Engineer: What surface of the target does this binder cover?

Analyst: The target is bacterial SsrA-binding protein. The binder lies across strands bearing hydrophobic side chains, bordered by loops and helices that carry lysine and arginine. All structures and binding outcomes here are computed, not measured.

Engineer: The target sequence is: MDRKIVTTNRKAFHDYSIIEKYVAGIVLTGTEIKSIRKNAINLKDSFCKIEDNEIFLYKCHISPYEQGNRFNHEAERTRKLLLTKKEILKMQTKVKQDNYTIIPLEVFLSHGFAKIEIGLAKGKKLHDKRDDIAKKDQKREMDRASKIRY

The starting design, an 88-residue minibinder, is: EELSFEEAMRRIARLLRRIKRRGSESGYNYLYEMLMQLREGGDVEEEDVEEGGMDEFLEYMADRYDLTPEEREELERLARRAIRAALR

Structure prediction before any mutation:
């Protein structure tokens, strides 16, 4: 209702089953929030890790702000997320017990401030494995055909 | 009585150092950027800070650092002084 969507990680929903979702704050610089307000953020291939009872967002691309100067941010710097201790502990336990990964799903603005929805996710391995096998078999047949010519 | 923005943030930084938690710098940076957006105006108004950003910040800090009620009240008082300074 008060959420203005900035970007969604559509690849995450294709590649993973999302088990649980959490909303976190993000520790950002001023140039980063300005870029986010222009939708200049990409969640593709980003992920989260829990380290020392904190949770971090890796490989999330936030484009440098055009009117920023030498005090602009690094596009893919690691960023800390803001969650409660109980939430972090719950996620850490499930990651270890159930072999889940933590992936960002959506970035939105709430009351003008950037928030990120992250998910405990499990890969859709059966479909991926069959697709990989099929592609591998197709490649081997193409390689044999090329070898016959040469 | 009335603190400059810089003096209010400095007092907040001193309070957070007394708590001695690794995450305290992250909380300070979150509050600082929130209030700088308020000072710039346009995208963030006082209502946004009062209704959304401030309460979330205080809940996060109290949870992460096991603040006593007295520490929470002191942090809230300093943060509200910083809001007033940011609006001037």
């Amino acid at each position: 209702m008060d959420r203005k969507i900035v970007t969604t990680n559509r690849k995450a929903f294709h590649d993973y089953s999302i088990i649980e979702k959490y909303v976190a704050g993000i520790v950002l610089t001023g140039t980063e929030i300005k870029s986010i307000r222009k939708n200049a953020i990409n969640l593709k291939d980003s992920f989260c890790k829990i380290e020392d009872n904190e949770i971090f967002l890796y490989k999330c691309h936030i484009s440098p702000y055009e009117q920023g100067n030498r005090f602009n941010h690094e596009a893919e710097r690691t960023r800390k997320l803001l969650l409660t201790k109980k939430e972090i502990l719950k996620m850490q336990t499930k990651v270890k017990q159930d072999n889940y990964t933590i992936i960002p799903l959506e970035v939105f603005l709430s009351h003008g401030f950037a928030k990120i929805e992250i998910g405990l996710a499990k890969g859709k391995k059966l479909h991926d494995k069959r697709d990989d096998i099929a592609k591998k078999d197709q490649k081997r047949e193409m390689d044999r055909a090329s070898k016959i010519r040469y | 009585e009335e603190l400059s923005f810089e003096e209010a943030m400095r007092r907040i930084a001193r309070l957070l150092r007394r708590i001695k938690r690794r995450g305290s710098e992250s909380g300070y940076n979150y509050l600082y950027e929130m209030l700088m957006q308020l000072r710039e105006g346009g995208d963030v108004e006082e209502e946004d800070v009062e209704e959304g950003g401030m309460d979330e910040f205080l809940e996060y800090m109290a949870d992460r650092y096991d603040l006593t009620p007295e520490e929470r009240e002191e942090l809230e008082r300093l943060a509200r002084r910083a809001i007033r300074a940011a609006l001037r």

The first binder mutant has E to D at position 33, in helix 2, and G to M at loop position 42. E33 rests against target T29 and hydrogen-bonds to the G30 backbone; G42 has no lasting contact. In which direction does this push binding?

Analyst: Sharply downward, by prediction. No reliable binding pose emerges, so the contacts cannot tell us which mutation is responsible.

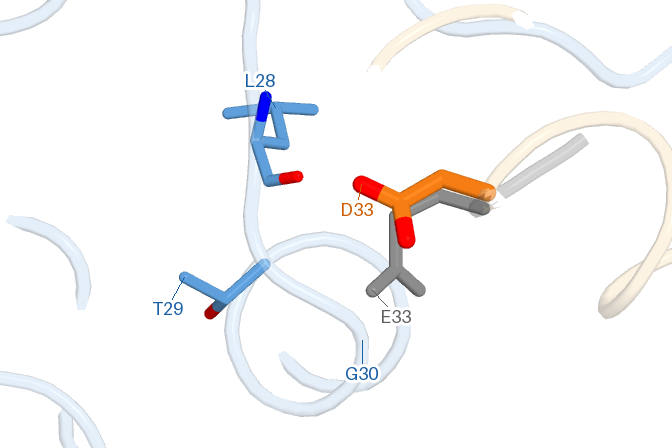
E to D at position 33 near target L28, T29 and G30, with the old side chain gray, the new one orange and target residues blue. Throughout, dashed lines are the polar contacts of just the one model drawn; the text follows the consensus of the predictions, so the two can differ.

Engineer: Describe how E to D at position 33 alone, beside target T29 and G30, compares with the start.

Analyst: It is predicted to bind far more weakly, again without a dependable pose. Aspartate keeps the charge but is one carbon shorter, so reach probably matters here.

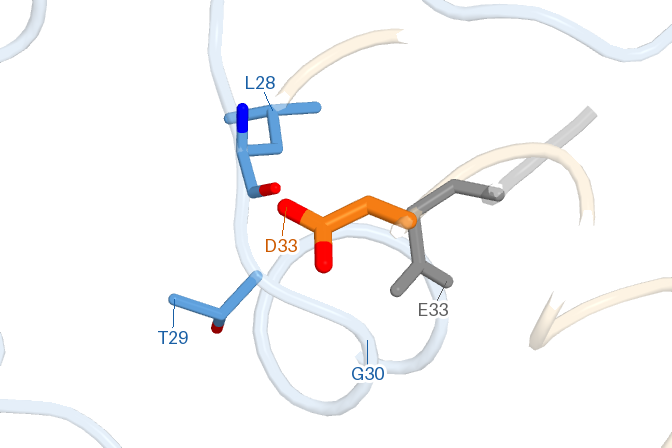
E to D at position 33, with target L28, T29 and G30.

Engineer: Next come M to V at position 34 in helix 2, D to E at loop position 43, and E to P at position 56 in helix 4. M34 touches target F113, while D43 and E56 form salt bridges with target R37 and K115. Should I expect a boost?

Analyst: Yes, a boost is predicted, and this becomes the working design. The binder shifts: V34 has no regular partner, E43 keeps the bridge, P56 lies against target K115, and binder L38 meets F113. The new seating may fit better, but no single mutation can take the credit.

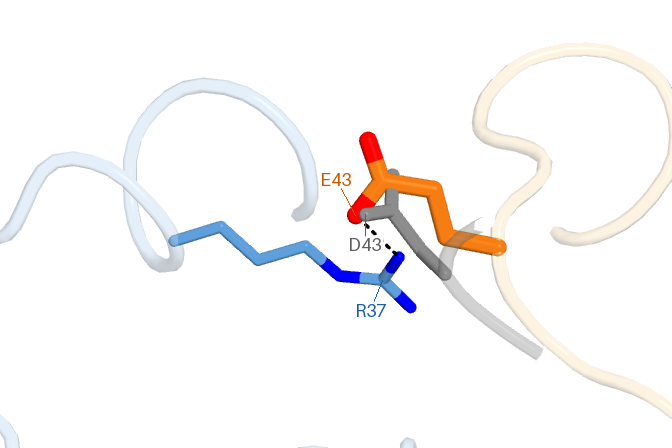
D to E at position 43, with target R37.

Engineer: Now G to E at position 27, a non-contacting site in helix 2, joins E to D at position 43 and P to E at position 56, which touch target R37 and K115. Is binding unchanged?

Analyst: No, predicted binding goes down. In a shifted pose, E56 bridges to K115 again, but D43 only grazes R37, and E27 brushes target K80 and L82. Binder L38 and V44 leave target F113, which may outweigh the restored bridge.

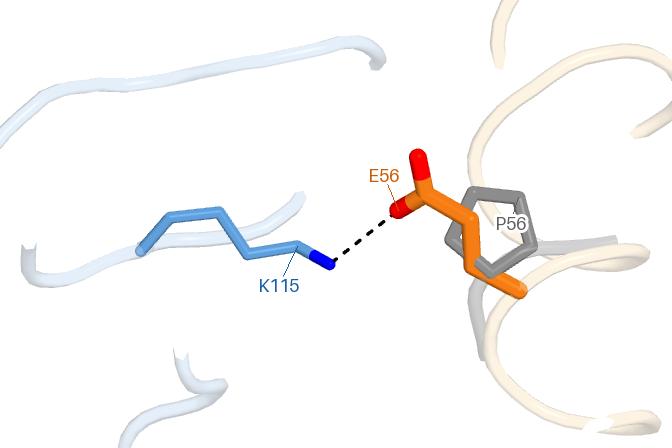
P to E at position 56 beside target K115, with the old binder laid onto the new pose.

Engineer: Take E to D at position 33, Q to Y at position 37 in helix 2, and Y to A at position 60 in helix 4. On the target, E33 now touches V27, Q37 meets T29 and I33, and Y60 covers L82 while hydrogen-bonding to E54 and K80. How does this stack up against the working design?

Analyst: Far behind in predicted binding, with no trustworthy pose. D33 is damaging alone in the starting design, so this says little about the other two.

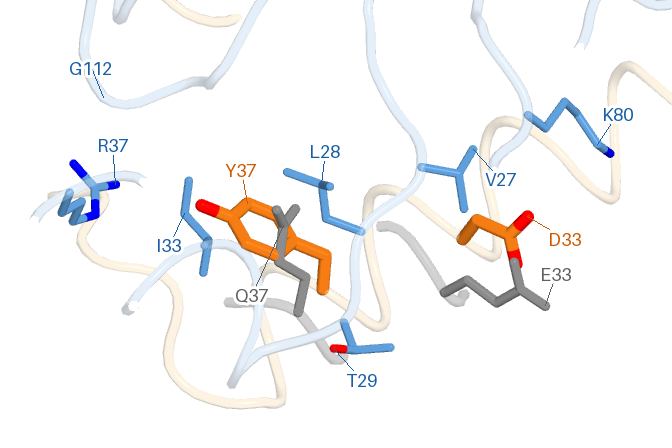
Q to Y at position 37 and E to D at position 33, near target V27, T29 and I33.

Engineer: Q to Y at position 37 returns with E to P at position 51 in helix 3, where E51 hydrogen-bonds to target H111 through backbone and side chain. Will this bind worse?

Analyst: Yes, worse, as modelled. Y37 sits against target G30, P51 loses H111, and binder E43 loses its salt bridge. Proline lacks both the acidic group and a backbone NH, while tyrosine may fit poorly; either could contribute.

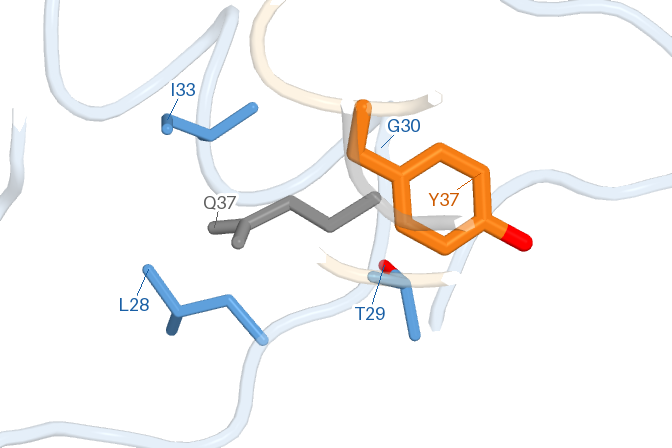
Q to Y at position 37, with target L28, T29, G30 and I33.

Engineer: Consider L to F at position 15 in helix 1 and L to I at position 38 in helix 2. Only L38 contacts the target, at F113. Which way does binding move?

Analyst: Upward, by prediction, and both join the working design. I38 still touches F113, F15 stays off the interface, and the binder's G41 backbone gains a hydrogen bond to target R37. Altered internal packing might position that loop better, though neither mutation is isolated.

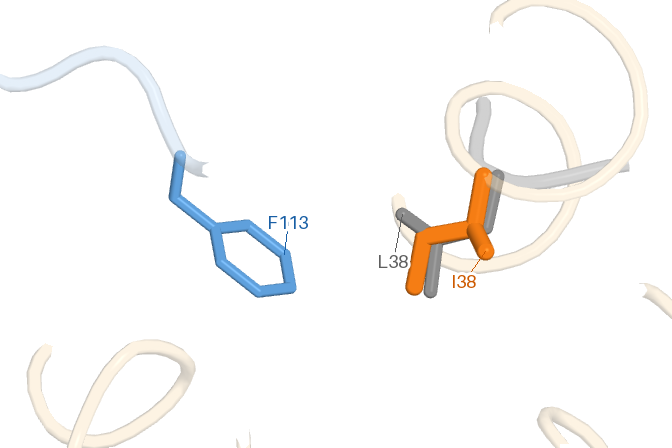
L to I at position 38, with target F113.

Engineer: Q37 now nestles against target L28, T29 and I33. Describe how Q to V at position 37 compares.

Analyst: It is expected to bind more weakly. V37 touches target G30 and I33, and the backbones of binder E40 and G41 lose hydrogen bonds to target K34 and R37. Short, branched valine may seat the helix less well.

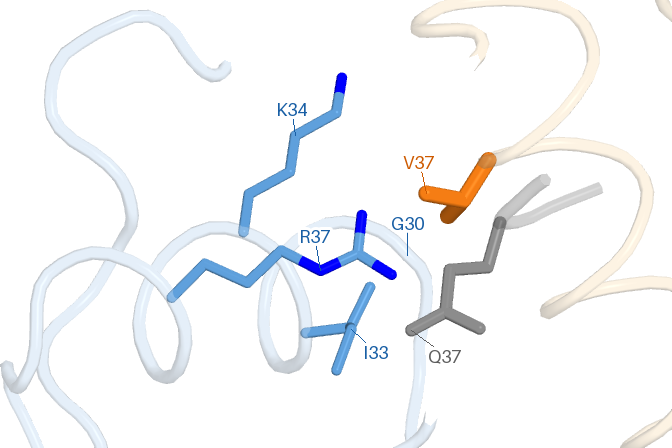
Q to V at position 37 near target G30, I33, K34 and R37, with the old binder laid onto the new pose.

Engineer: R64, in helix 4, forms a salt bridge with target E54, hydrogen-bonds to the L83 backbone and leans on K85. Should R to L at position 64 boost binding?

Analyst: No, expect a decline. L64 only skims K85. Binder D63 and D66 gain polar contacts with that lysine, but these apparently cannot replace arginine's charge pairing and hydrogen bond.

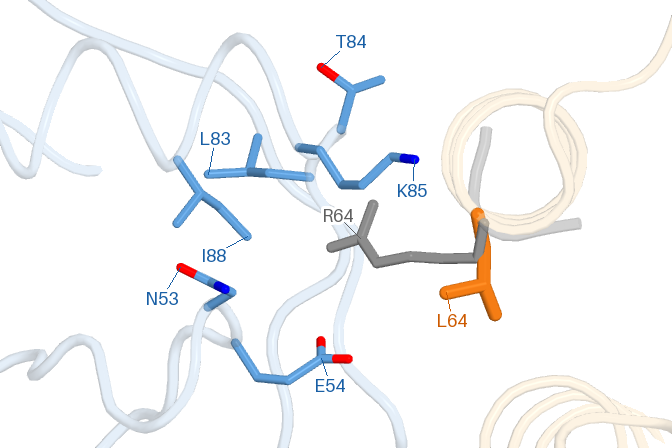
R to L at position 64, near target E54, L83 and K85.

Engineer: In helix 4, take G to A at position 53 and D to E at position 63. G53's backbone hydrogen-bonds to target K115; D63 touches target T84 and bonds to the K85 backbone. Do these leave binding unchanged?

Analyst: No, computed binding falls steeply, and the pose is uncertain. Each adds just one carbon, so at least one site may need exact geometry.

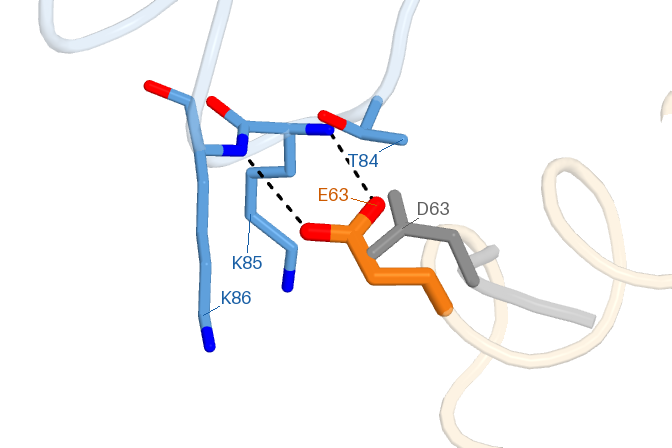
D to E at position 63, with target T84, K85 and K86.

Engineer: Next are E to W at position 43, G to K at position 53 and R to H at position 64, replacing partners of target R37, K115 and E54, respectively. How does this mutant stack up?

Analyst: Far behind, by prediction, with no convincing pose. Disturbing three polar contacts together is a plausible cause, but their shares are unknown.

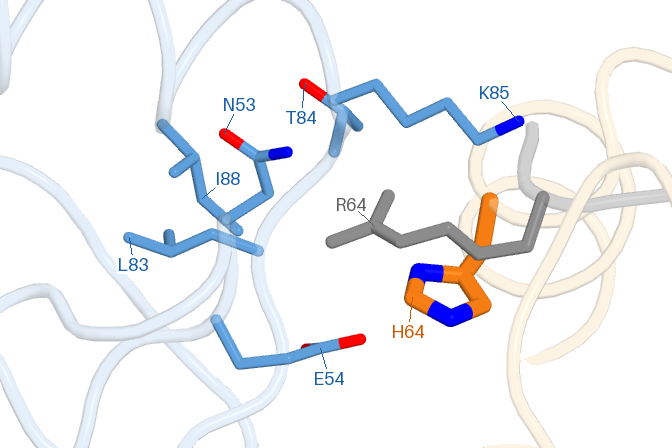
R to H at position 64, near target E54, L83 and K85.

Engineer: Try I to L at position 38, with G to V at position 42 and V to I at position 44 in the loop. I38 and V44 touch target F113, V44 also meets G112, and G42's backbone now bonds to target R37. Is this going to bind worse?

Analyst: Yes, worse in the prediction. I44 retains F113, L38 loses it, and V42 presses against target I33 and K34. Binder G41 and G42 both lose their bonds to R37, suggesting the loop accommodates added bulk poorly.

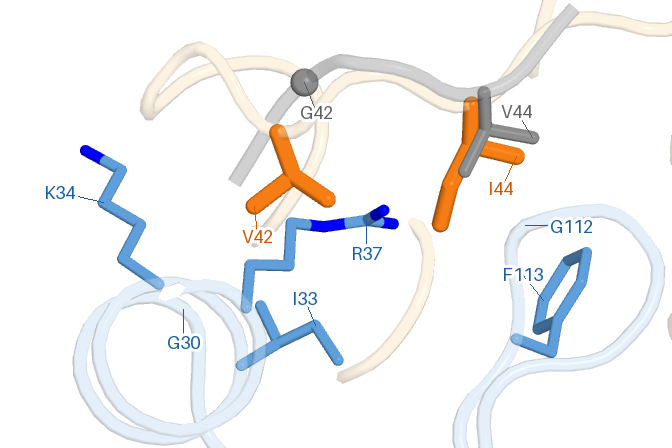
V to I at position 44 and G to V at position 42, near target I33, K34, R37 and F113.

Engineer: What about Q to I at position 37 with R to S at position 64? Q37 contacts target L28, T29 and I33, and R64 contacts target E54, L83 and K85. In which direction does binding go?

Analyst: Steeply downward, as computed. I37 keeps L28 and T29 but loses I33, while S64 scarcely reaches K85. Backbone hydrogen bonds disappear elsewhere too. Both sites may need their long polar side chains.

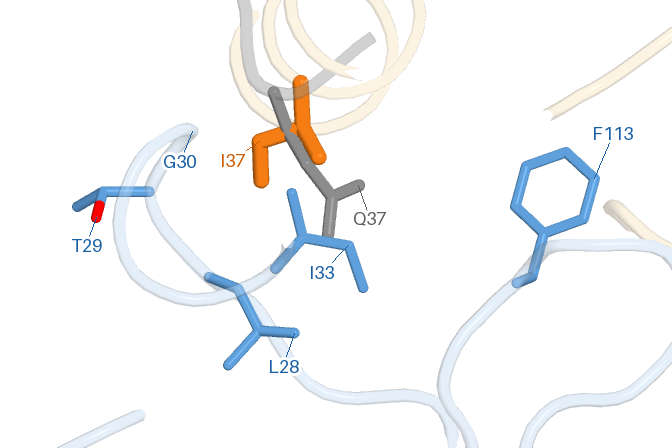
Q to I at position 37, near target L28, T29 and I33.

Engineer: Y30, in helix 2, lies against target V27 and K80, and D63 against target T84 and K85. Describe binding with Y to W at position 30 and D to Y at position 63.

Analyst: It is predicted to be far weaker, without a reliable placement. Either larger ring might crowd the interface. Both mutants that enlarge D63 fare badly, but neither changes it alone.

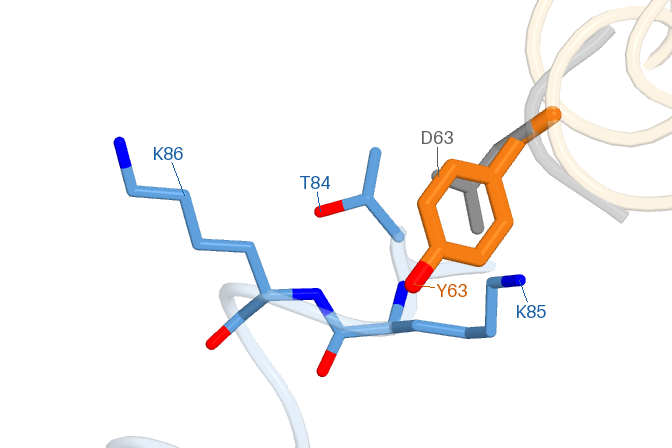
D to Y at position 63 near target T84, K85 and K86, with the mutant laid onto the earlier design's pose.

Engineer: S26, in helix 2, has no persistent contact in the working design. Should I expect a boost from S to E at position 26?

Analyst: Yes, tighter binding is predicted, and E26 is carried forward. It forms a salt bridge with target K80, probably helped by its added length and negative charge. Binder Y30 moves onto target L82, and E33 regains target T29 and the G30 backbone, which may also help.

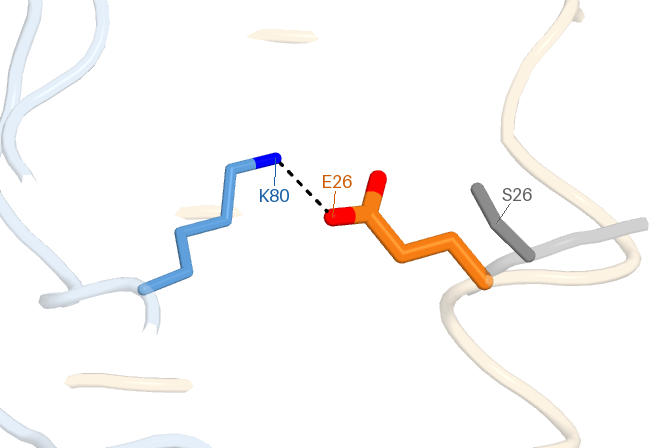
S to E at position 26 beside target K80, with the old binder laid onto the new pose.

Engineer: Now take Q to L at position 37, V to I at position 49 in helix 3, and P to R at position 56. On the target, Q37 touches I33 and K34 and hydrogen-bonds to R37, V49 meets F113, and P56 meets G25 and K115. Does binding stay the same?

Analyst: No, modelled binding drops greatly. I49 and L37 keep their packing, but leucine cannot make glutamine's hydrogen bond. R56 gains a salt bridge with target E87 and a bond to the V23 backbone, so the contacts do not readily explain so large a loss.

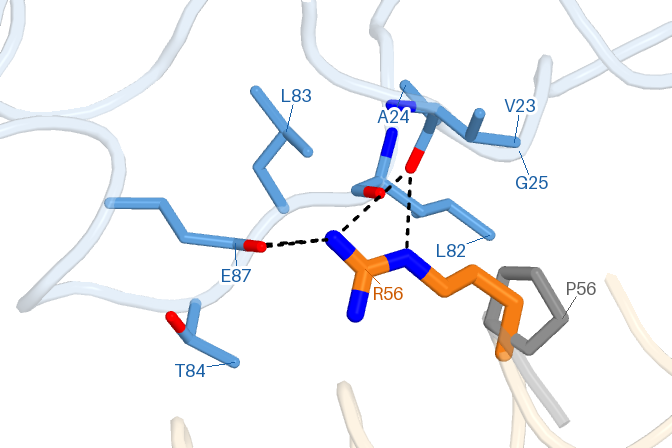
P to R at position 56, near target V23, L83 and E87.

Engineer: G42 currently has no stable target contact. How does G to M at position 42 alone stack up?

Analyst: Far behind in predicted binding. M42 hardly reaches target R37, while binder Y30 leaves target L82 and E33 leaves target T29 and G30. As with valine here, a side chain may disturb a loop shape that glycine permits.

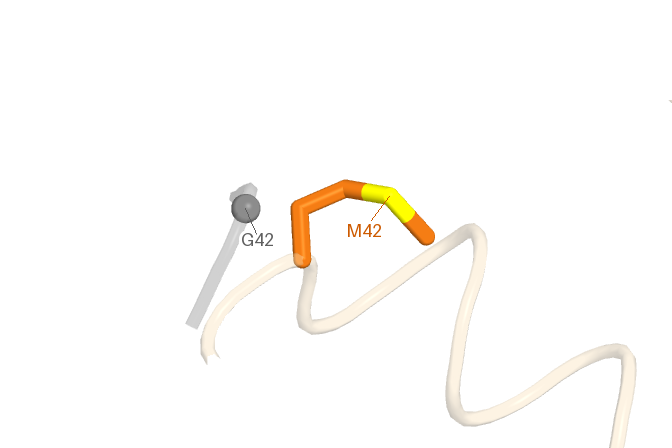
G to M at position 42, with no target residue close enough to draw.

Engineer: Which design is best overall?

Analyst: The one carrying F15, E26, V34, I38, E43 and P56, predicted to bind far better than the start: EELSFEEAMRRIARFLRRIKRRGSEEGYNYLYEVLMQIREGGEVEEEDVEEGGMDPFLEYMADRYDLTPEEREELERLARRAIRAALR

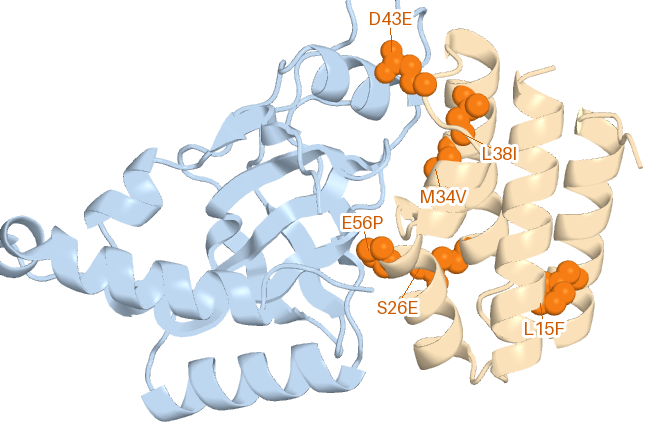
The final complex, with the target pale blue, the binder pale orange and side chains differing from the start as orange spheres.

Engineer: What does this target want from a binder?

Analyst: The predictions favor hydrophobic packing surrounded by well-placed polar groups. Binder Y30, F57 and Y60 cover target L82, while V34, V44, V49 and M54 gather around target F113. Glutamates at binder positions 26, 40 and 43 pair with target K80, K34 and R37, and R64 pairs with target E54. Of the retained mutations, only E26 shows a predicted benefit on its own.

They also favor glutamate's reach at position 33, glutamine at 37 and glycine at 42. Avoid shortening E33, putting hydrophobic residues in place of Q37 or R64, or adding bulk at G42. Keeping E51, G53 and D63 looks prudent too, though that evidence comes only from combined mutations.